User: The target is a bacterial glycosyltransferase family 2 protein: MNSQTVSVIIPCYNAERFLAEAIESALGQSIAATEIIVVDDGSTDQTRAIVARYPQVKYIYQSRQGVSAARNYGLQVSCGEYIVFFRPR

The starting nanobody, numbered sequentially: DVQLVESGGGLVQPGGSLRLSCAASGDISSFLETGWYRQAPGKQRELVATITRDGTANYADSVKGRFTISRDNAKNTVYLQMNSLRPEDTAVYYCNAEVPLDERRSQLYWGQGTLVTVSS

Backbone model:
């Protein structure tokens, strides 16, 4: 469906080893209406610095509350008709 | 794909109770998380309750102690028991489900909603 919009939400915590690959996998989708939202659930590693490499990716932060809370926060700020959650390894 | 159908809404007096049901066309034991959201007129849809596949429940502060989420895997149904209802609980209630696509991705599905009105 070329007219559908998809929000890809990547909840993460201390994901410095895997987050770049996850973002690049999501960016490899060619649909211009897709947004990518990284929800940082209180990381203390290089997670934020990794997201900063990708200026088109939305970054939002919360103190550590767990993956369900991070998914909900991403959902609240999303604009897409369809929601896909993507997990870094 | 997955269809979710809410039922059990209606008109109830303050202090009353309702039980909402969300029937799924898929096997709910495989869903990563299911939940209830609500939307009052003119407001954003807000989280009410979630339950993970392993049975961990989480609640919005405004409903803690009054609402209970549960599921019955045999019936493919998620429930929201709502007690001590207040006029502020008036909203359309939606269930959702996070359904795996593969080992790393999941998709969120929504029901169509059921109206709850709390009024004297």
């Amino acid at each position: 469906m070329n007219s559908q919009t998809v929000s890809v939400i990547i909840p993460c915590y201390n994901a410095e080893r895997f987050l770049a690959e996850a973002i690049e996998s999501a960016l490899g989708q060619s649909i211009a209406a897709t947004e990518i939202i990284v929800v940082d659930d209180g990381s203390t590693d290089q997670t934020r610095a990794i997201v900063a490499r990708y200026p088109q990716v939305k970054y939002i932060y919360q103190s550590r509350q767990g993956v369900s809370a991070a998914r909900n926060y991403g959902l609240q700020v999303s604009c897409g008709e369809y929601i896909v959650f993507f997990r870094p390894r | 794909d997955v269809q979710l159908v809410e039922s059990g809404g209606g008109l109830v007096q303050p202090g009353g109770s309702l039980r909402l049901s969300c029937a799924a066309s898929g096997d709910i034991s495989s869903f990563l998380e299911t939940g209830w959201y609500r939307q009052a007129p003119g407001k954003q849809r807000e989280l009410v309750a979630t339950i993970t596949r392993d049975g961990t429940a989480n609640y919005a502060d405004s409903v803690k102690g009054r609402f209970t989420i549960s599921r019955d895997n045999a019936k493919n149904t998620v429930y929201l028991q709502m007690n001590s209802l207040r006029p502020e609980d008036t909203a359309v209630y939606y269930c959702n489900a996070e359904v795996p696509l593969d080992e790393r991705r999941s998709q969120l599905y929504w029901g169509q909603g059921t109206l709850v009105t709390v009024s004297s």

All structures and binding outcomes here are computed predictions, not laboratory measurements.

The first candidate is D54G/R104T/Q107L. Binder D54 in CDR2 has no steady contact. In CDR3, R104 salt-bridges target E21, packs against F86 and R89 and hydrogen-bonds to R87, while Q107 grazes target Y82, I83 and V84. Is this bad news for binding?

Model: Yes, predicted binding suffers, so the start remains the parent. T104 keeps only a backbone bond to target R87, which binder D102 now also bonds. G54 and L107 contribute little contact. Losing arginine's reach may hurt, but no edit is isolated.

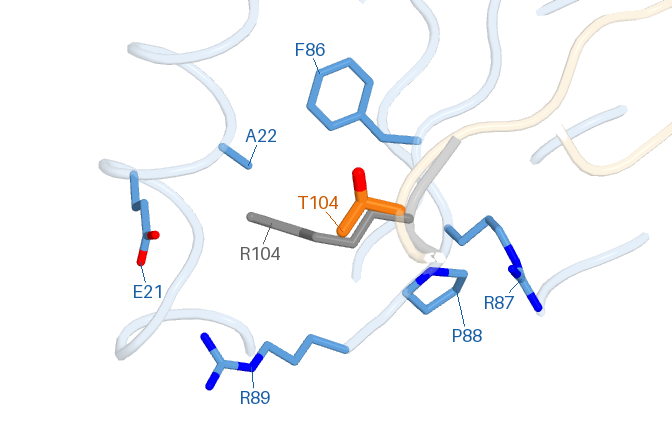
R104T near target E21, F86 and R87, with the old side chain gray, the new orange and the target blue. In every panel, a dashed line is a polar contact in that particular model; some don't hold up in repeat predictions, and the text doesn't count them.

User: Binder L32 in CDR1 has no steady contact. Is binding diminished by L32E?

Model: No, it is predicted to be enhanced, and the edit carries forward. E32 salt-bridges target R87, apparently using a charge leucine cannot.

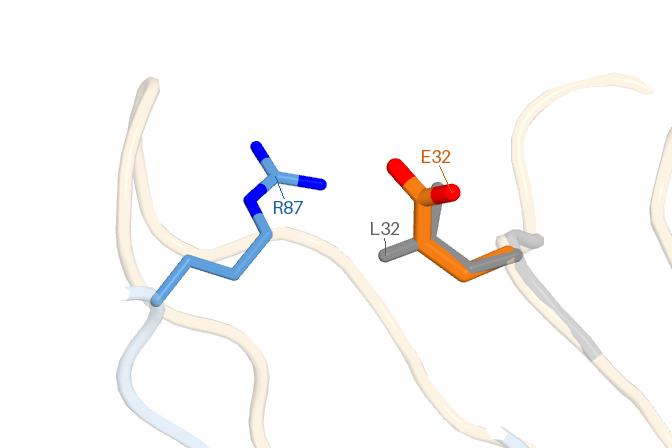
L32E beside target R87.

User: Binder R104 contacts target E21, F86, R87 and P88. Does R104T alone retain, exceed or fall short of the parent's binding?

Model: It falls far short in the prediction. Only the backbone pairing with target R87 survives, probably because threonine is too short to reach further.

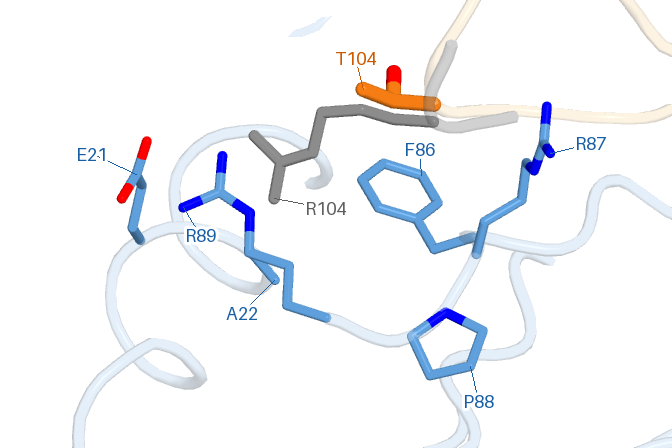
R104T near target E21, F86, R87 and P88.

User: Binder L108 in CDR3 rests against target L75, I83 and F85, pairing backbones with I83. What would you expect from L108R?

Model: Expect much weaker binding. No reliable pose emerges, and this hydrophobic patch likely resists a buried charge.

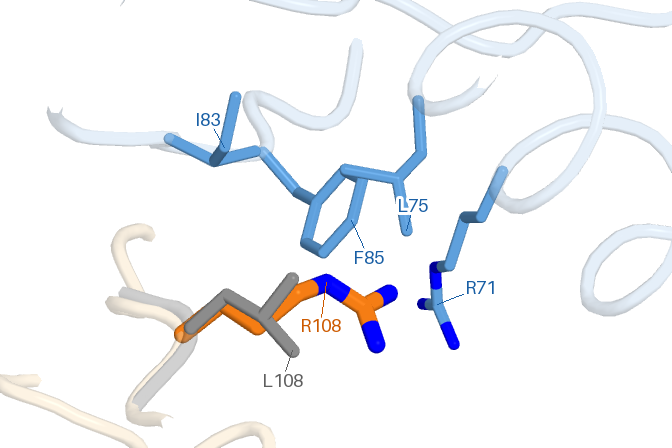
L108R laid onto the parent's pose, by target L75, I83 and F85.

User: Binder R105 in CDR3 lies against target F86. Could R105F cost some grip?

Model: No, the modelled grip tightens, making this the parent. F105 nestles among target V8, S25, A26, I31, V84 and F86, a largely nonpolar pocket that seems to suit its ring. Binder P100 and R53 now approach target R87, and binder L101 meets target V84, though binder R104 loses one hydrogen bond.

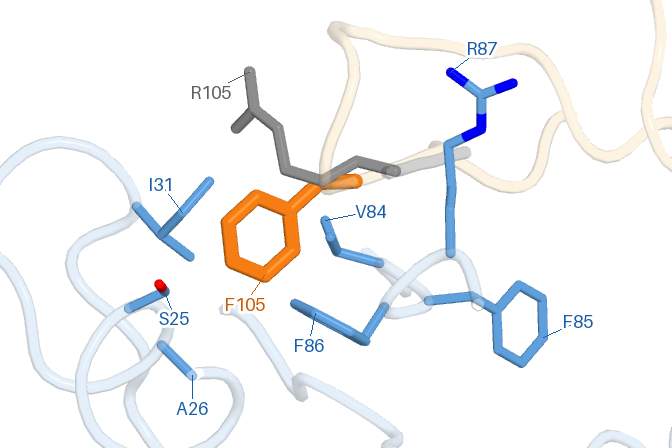
R105F among target S25, A26, I31, V84 and F86.

User: Binder L108 still covers target L75, I83 and F85. Is L108Q bad news?

Model: Yes, predicted binding suffers badly, with no dependable pose. Even uncharged polarity seems unwelcome here.

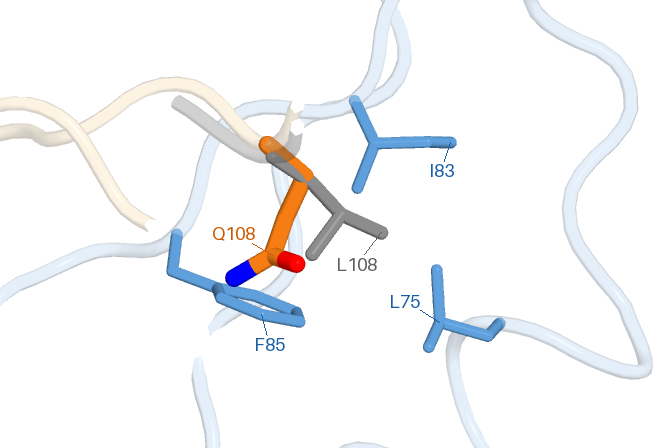
L108Q by target L75, I83 and F85.

User: Binder E32 salt-bridges target R87. Does E32N diminish binding?

Model: Yes, greatly, by prediction. N32 only brushes target R87, binder R53 and P100 lose contact with it, and binder E33 loses its bond to target S68. The negative charge probably steadies this region.

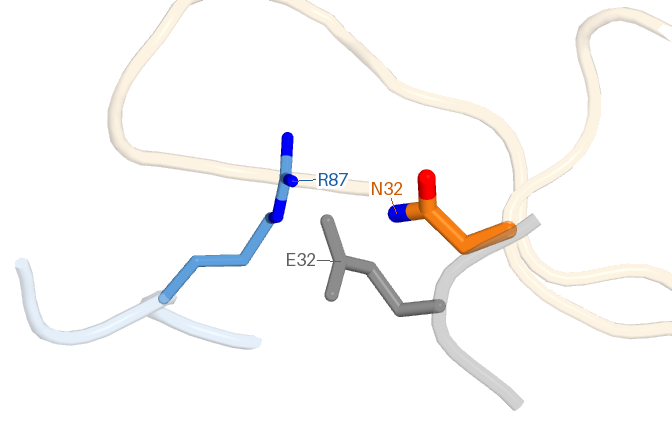
E32N beside target R87.

User: Binder F105 fills the pocket around target I31 and F86. How does F105H measure up to the parent?

Model: Its computed binding falls far short. The nanobody docks differently, with H105 against target Q62 and Y73. Histidine is probably too polar for the original pocket.

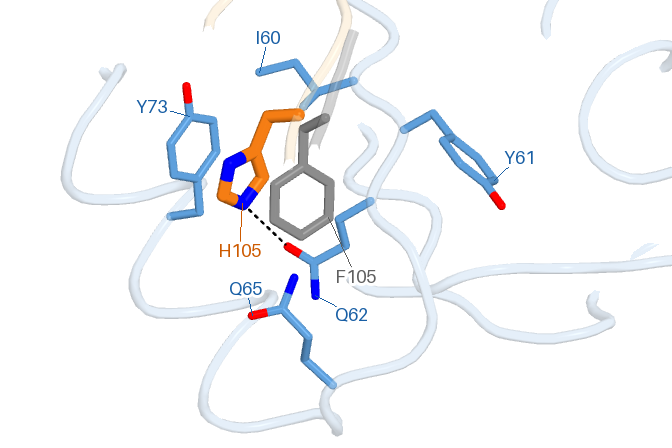
F105H near target Q62 and Y73, with the parent laid onto the new pose.

User: Binder R104 now hydrogen-bonds to target S25, touches F86 and pairs backbones with R87. What should I expect from R104Q?

Model: Expect stronger binding; this becomes the parent. Q104 makes the same contacts, so they don't explain the gain. Perhaps it keeps the reach threonine lacks while removing positive charge near target R87 and R89.

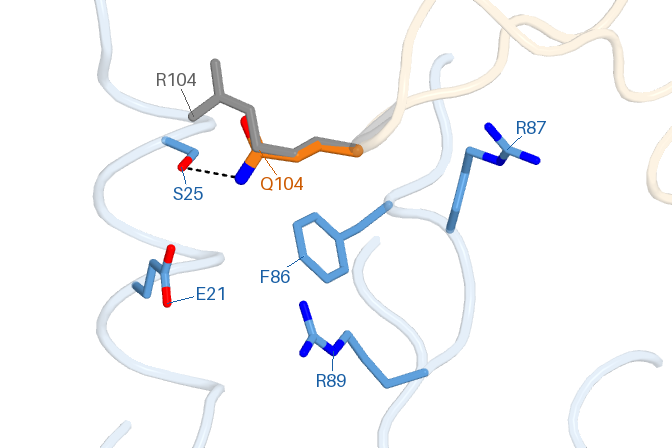
R104Q near target S25, F86, R87 and R89.

User: In CDR3, E98 salt-bridges target R71 and touches F85, F105 fills its pocket, and S106 pairs backbones with target F85. Could E98S/F105H/S106T loosen the grip?

Model: Yes, the predicted grip loosens sharply. In a different pose, S98 bonds to target R48, H105 to target Q62 and T106 to target Y61. F105H, already harmful alone, may be enough to explain this.

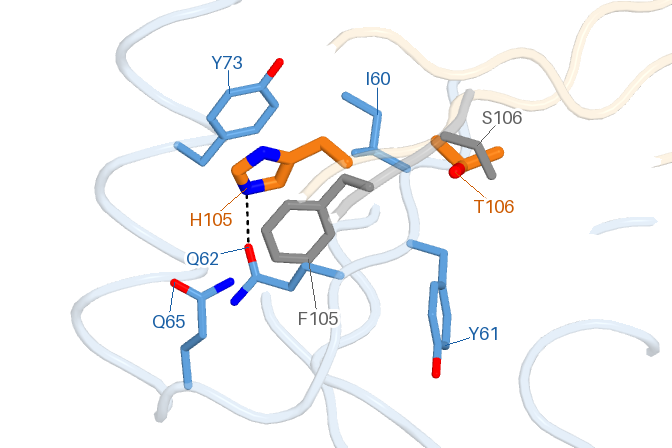
F105H/S106T near target Y61, Q62 and Y73, with the parent laid onto the new pose.

User: In CDR1, E32 pairs with target R87, and E33 with target S68 and R71; binder F105 occupies its pocket. Is E32L/E33A/F105R bad news?

Model: Yes, modelled binding suffers heavily, and placement becomes uncertain. Two helpful edits are undone together, so E33A's share is unknown.

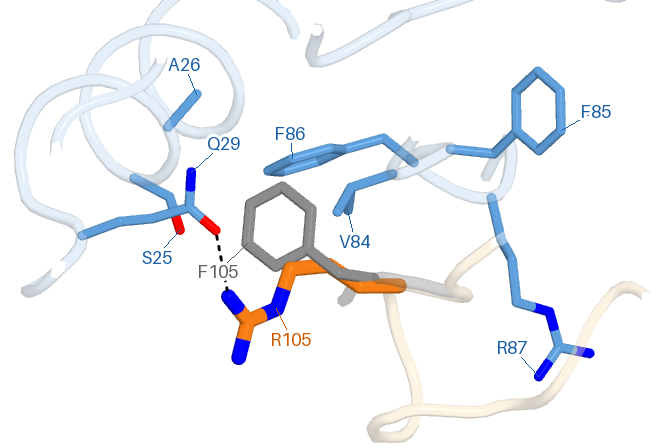
F105R near target S25, A26, V84 and F86.

User: Binder P100 in CDR3 leans on target R87. Is binding diminished with P100G?

Model: Yes, the predicted drop is large. G100 has no steady contact. Binder Q107 gains target V84, but binder E33 loses its bond to target S68, and framework Y37 and L47 stop packing against target N72. Proline's rigidity may hold the loop in shape.

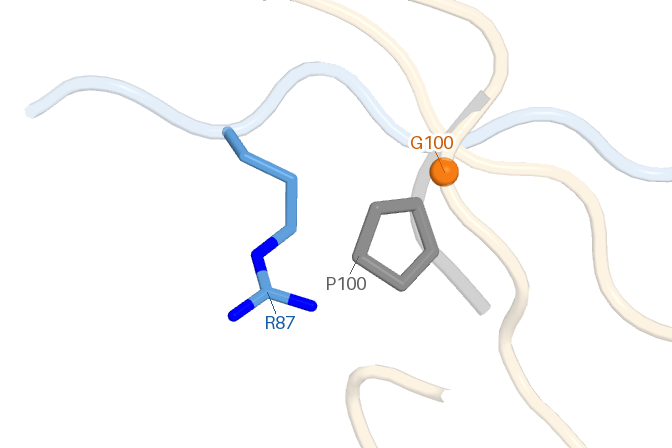
P100G beside target R87.

User: Binder Q107 skims target Y82, I83 and V84. Does Q107R match, exceed or fall short of the parent?

Model: It falls short in predicted binding. R107 does pack against target Y82, so the contacts leave the loss unexplained.

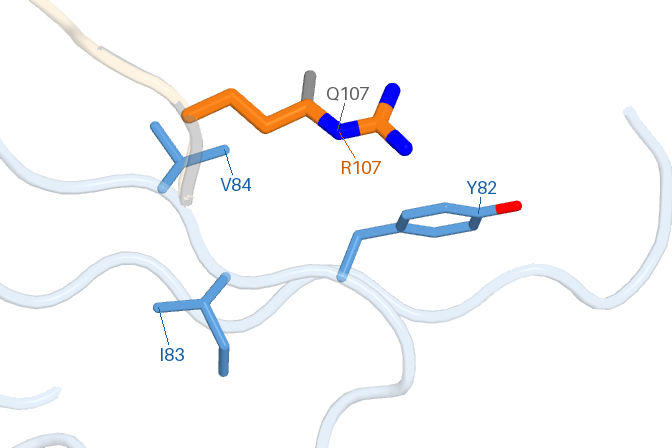
Q107R by target Y82, I83 and V84.

User: At that same lightly touching glutamine, what would you expect from Q107L?

Model: Expect stronger binding, and a new parent. L107 packs against target Y82, and binder N58 gains a bond to target S68. Since arginine also reaches that tyrosine, leucine's nonpolar character probably matters. Its companion edits may mask this benefit in the first candidate.

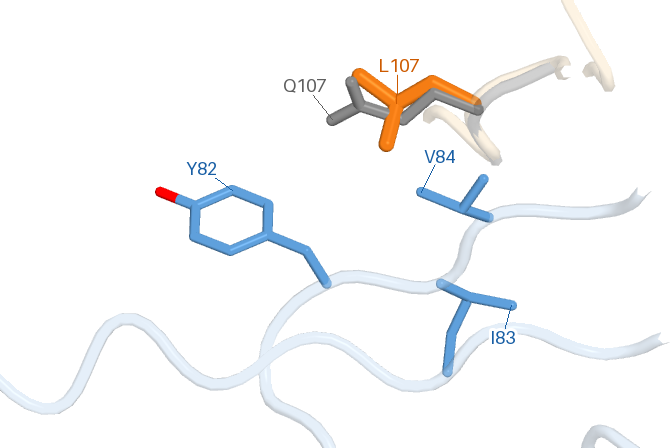
Q107L by target Y82, I83 and V84.

User: Binder L108 still sits on target L75, I83 and F85. Could L108Q cost this parent grip?

Model: Yes, the computed grip loosens greatly. Q108 keeps target I83 and F85 but loses L75. Binder E33, Y37 and N58 lose hydrogen bonds, though binder L101 gains target V84. Again, the patch seems to need a hydrophobic partner.

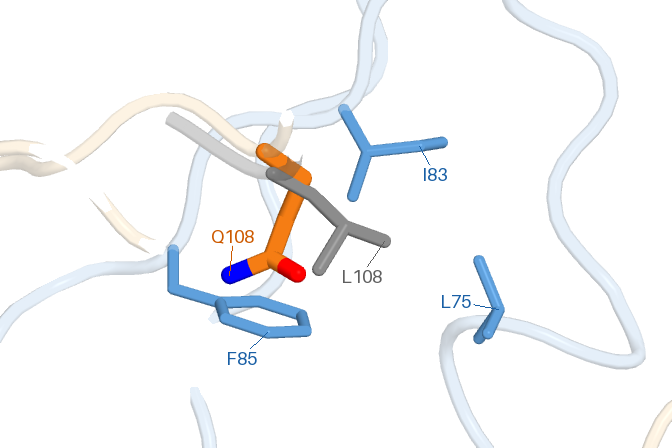
L108Q near target L75, I83 and F85.

User: Binder A57 in CDR2 and L101 in CDR3 lack steady contacts, while E98 salt-bridges target R71 and touches F85. Is A57I/E98Q/L101I bad news?

Model: No, good news: predicted binding rises, and all three carry forward. Q98 keeps target F85 without the salt bridge, I101 grazes target I31, and I57 makes no steady contact. Binder N58 loses its bond to target S68. These contacts don't explain the gain, and no single edit can take credit.

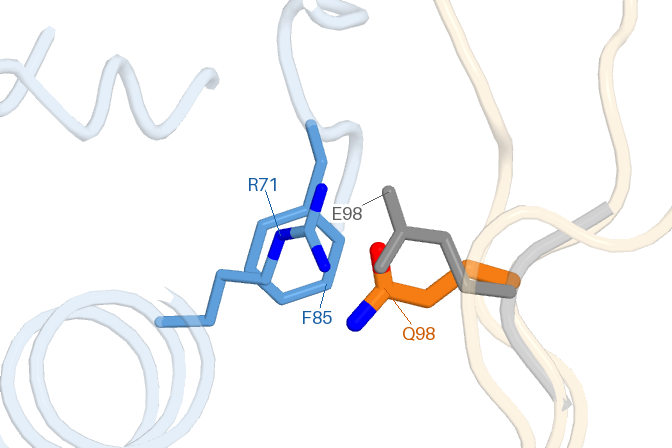
E98Q near target R71 and F85.

User: Binder L107 rests on target Y82. Does L107E diminish binding?

Model: Yes, predicted binding is much diminished. E107 leaves target Y82 and merely brushes Y59 and I60, while binder E32 stops packing against target R87. Either charge seems to suit this position poorly.

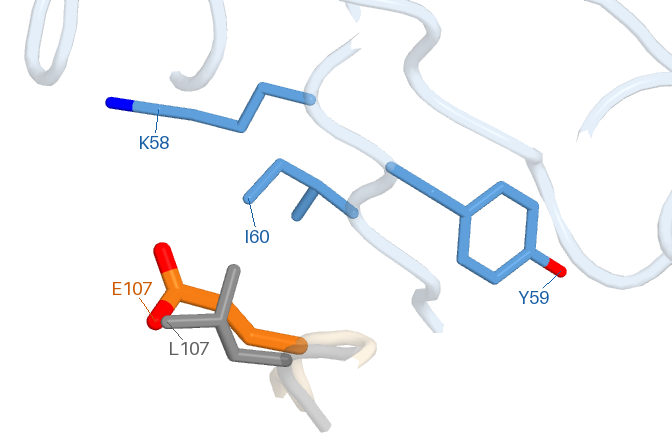
L107E near target Y59 and I60, with the parent laid onto the new pose.

User: Which design comes out best?

Model: The one carrying L32E/A57I/E98Q/L101I/R104Q/R105F/Q107L, predicted to bind far better than the start: DVQLVESGGGLVQPGGSLRLSCAASGDISSFEETGWYRQAPGKQRELVATITRDGTINYADSVKGRFTISRDNAKNTVYLQMNSLRPEDTAVYYCNAQVPIDEQFSLLYWGQGTLVTVSS

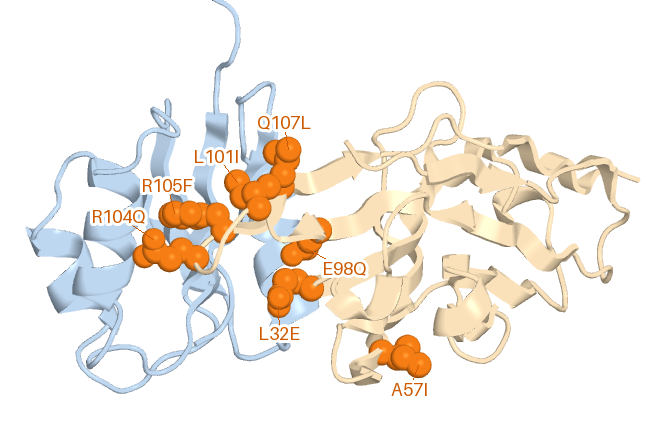
The final complex, with the target pale blue, the binder pale orange and side chains differing from the start as orange spheres.

User: What does this target want from a binder?

Model: The predictions favor a CDR3 whose backbone at 104, 106 and 108 pairs with target R87, F85 and I83. Hydrophobic side chains anchor it: F105 in the pocket around target I31 and F86, L107 on target Y82, and L108 on target L75, I83 and F85.

Around that core, they favor glutamine at binder 104, and acidic E32 and rigid P100 against target R87. Binder E33 engages target S68 and R71, and framework Y37, L47 and W110 cover target N72 and L75, though no edit isolates their contributions.

They disfavor charged or polar replacements at binder 105 and 108, either charge at 107, threonine at 104, glycine at 100 and removing the acid at 32.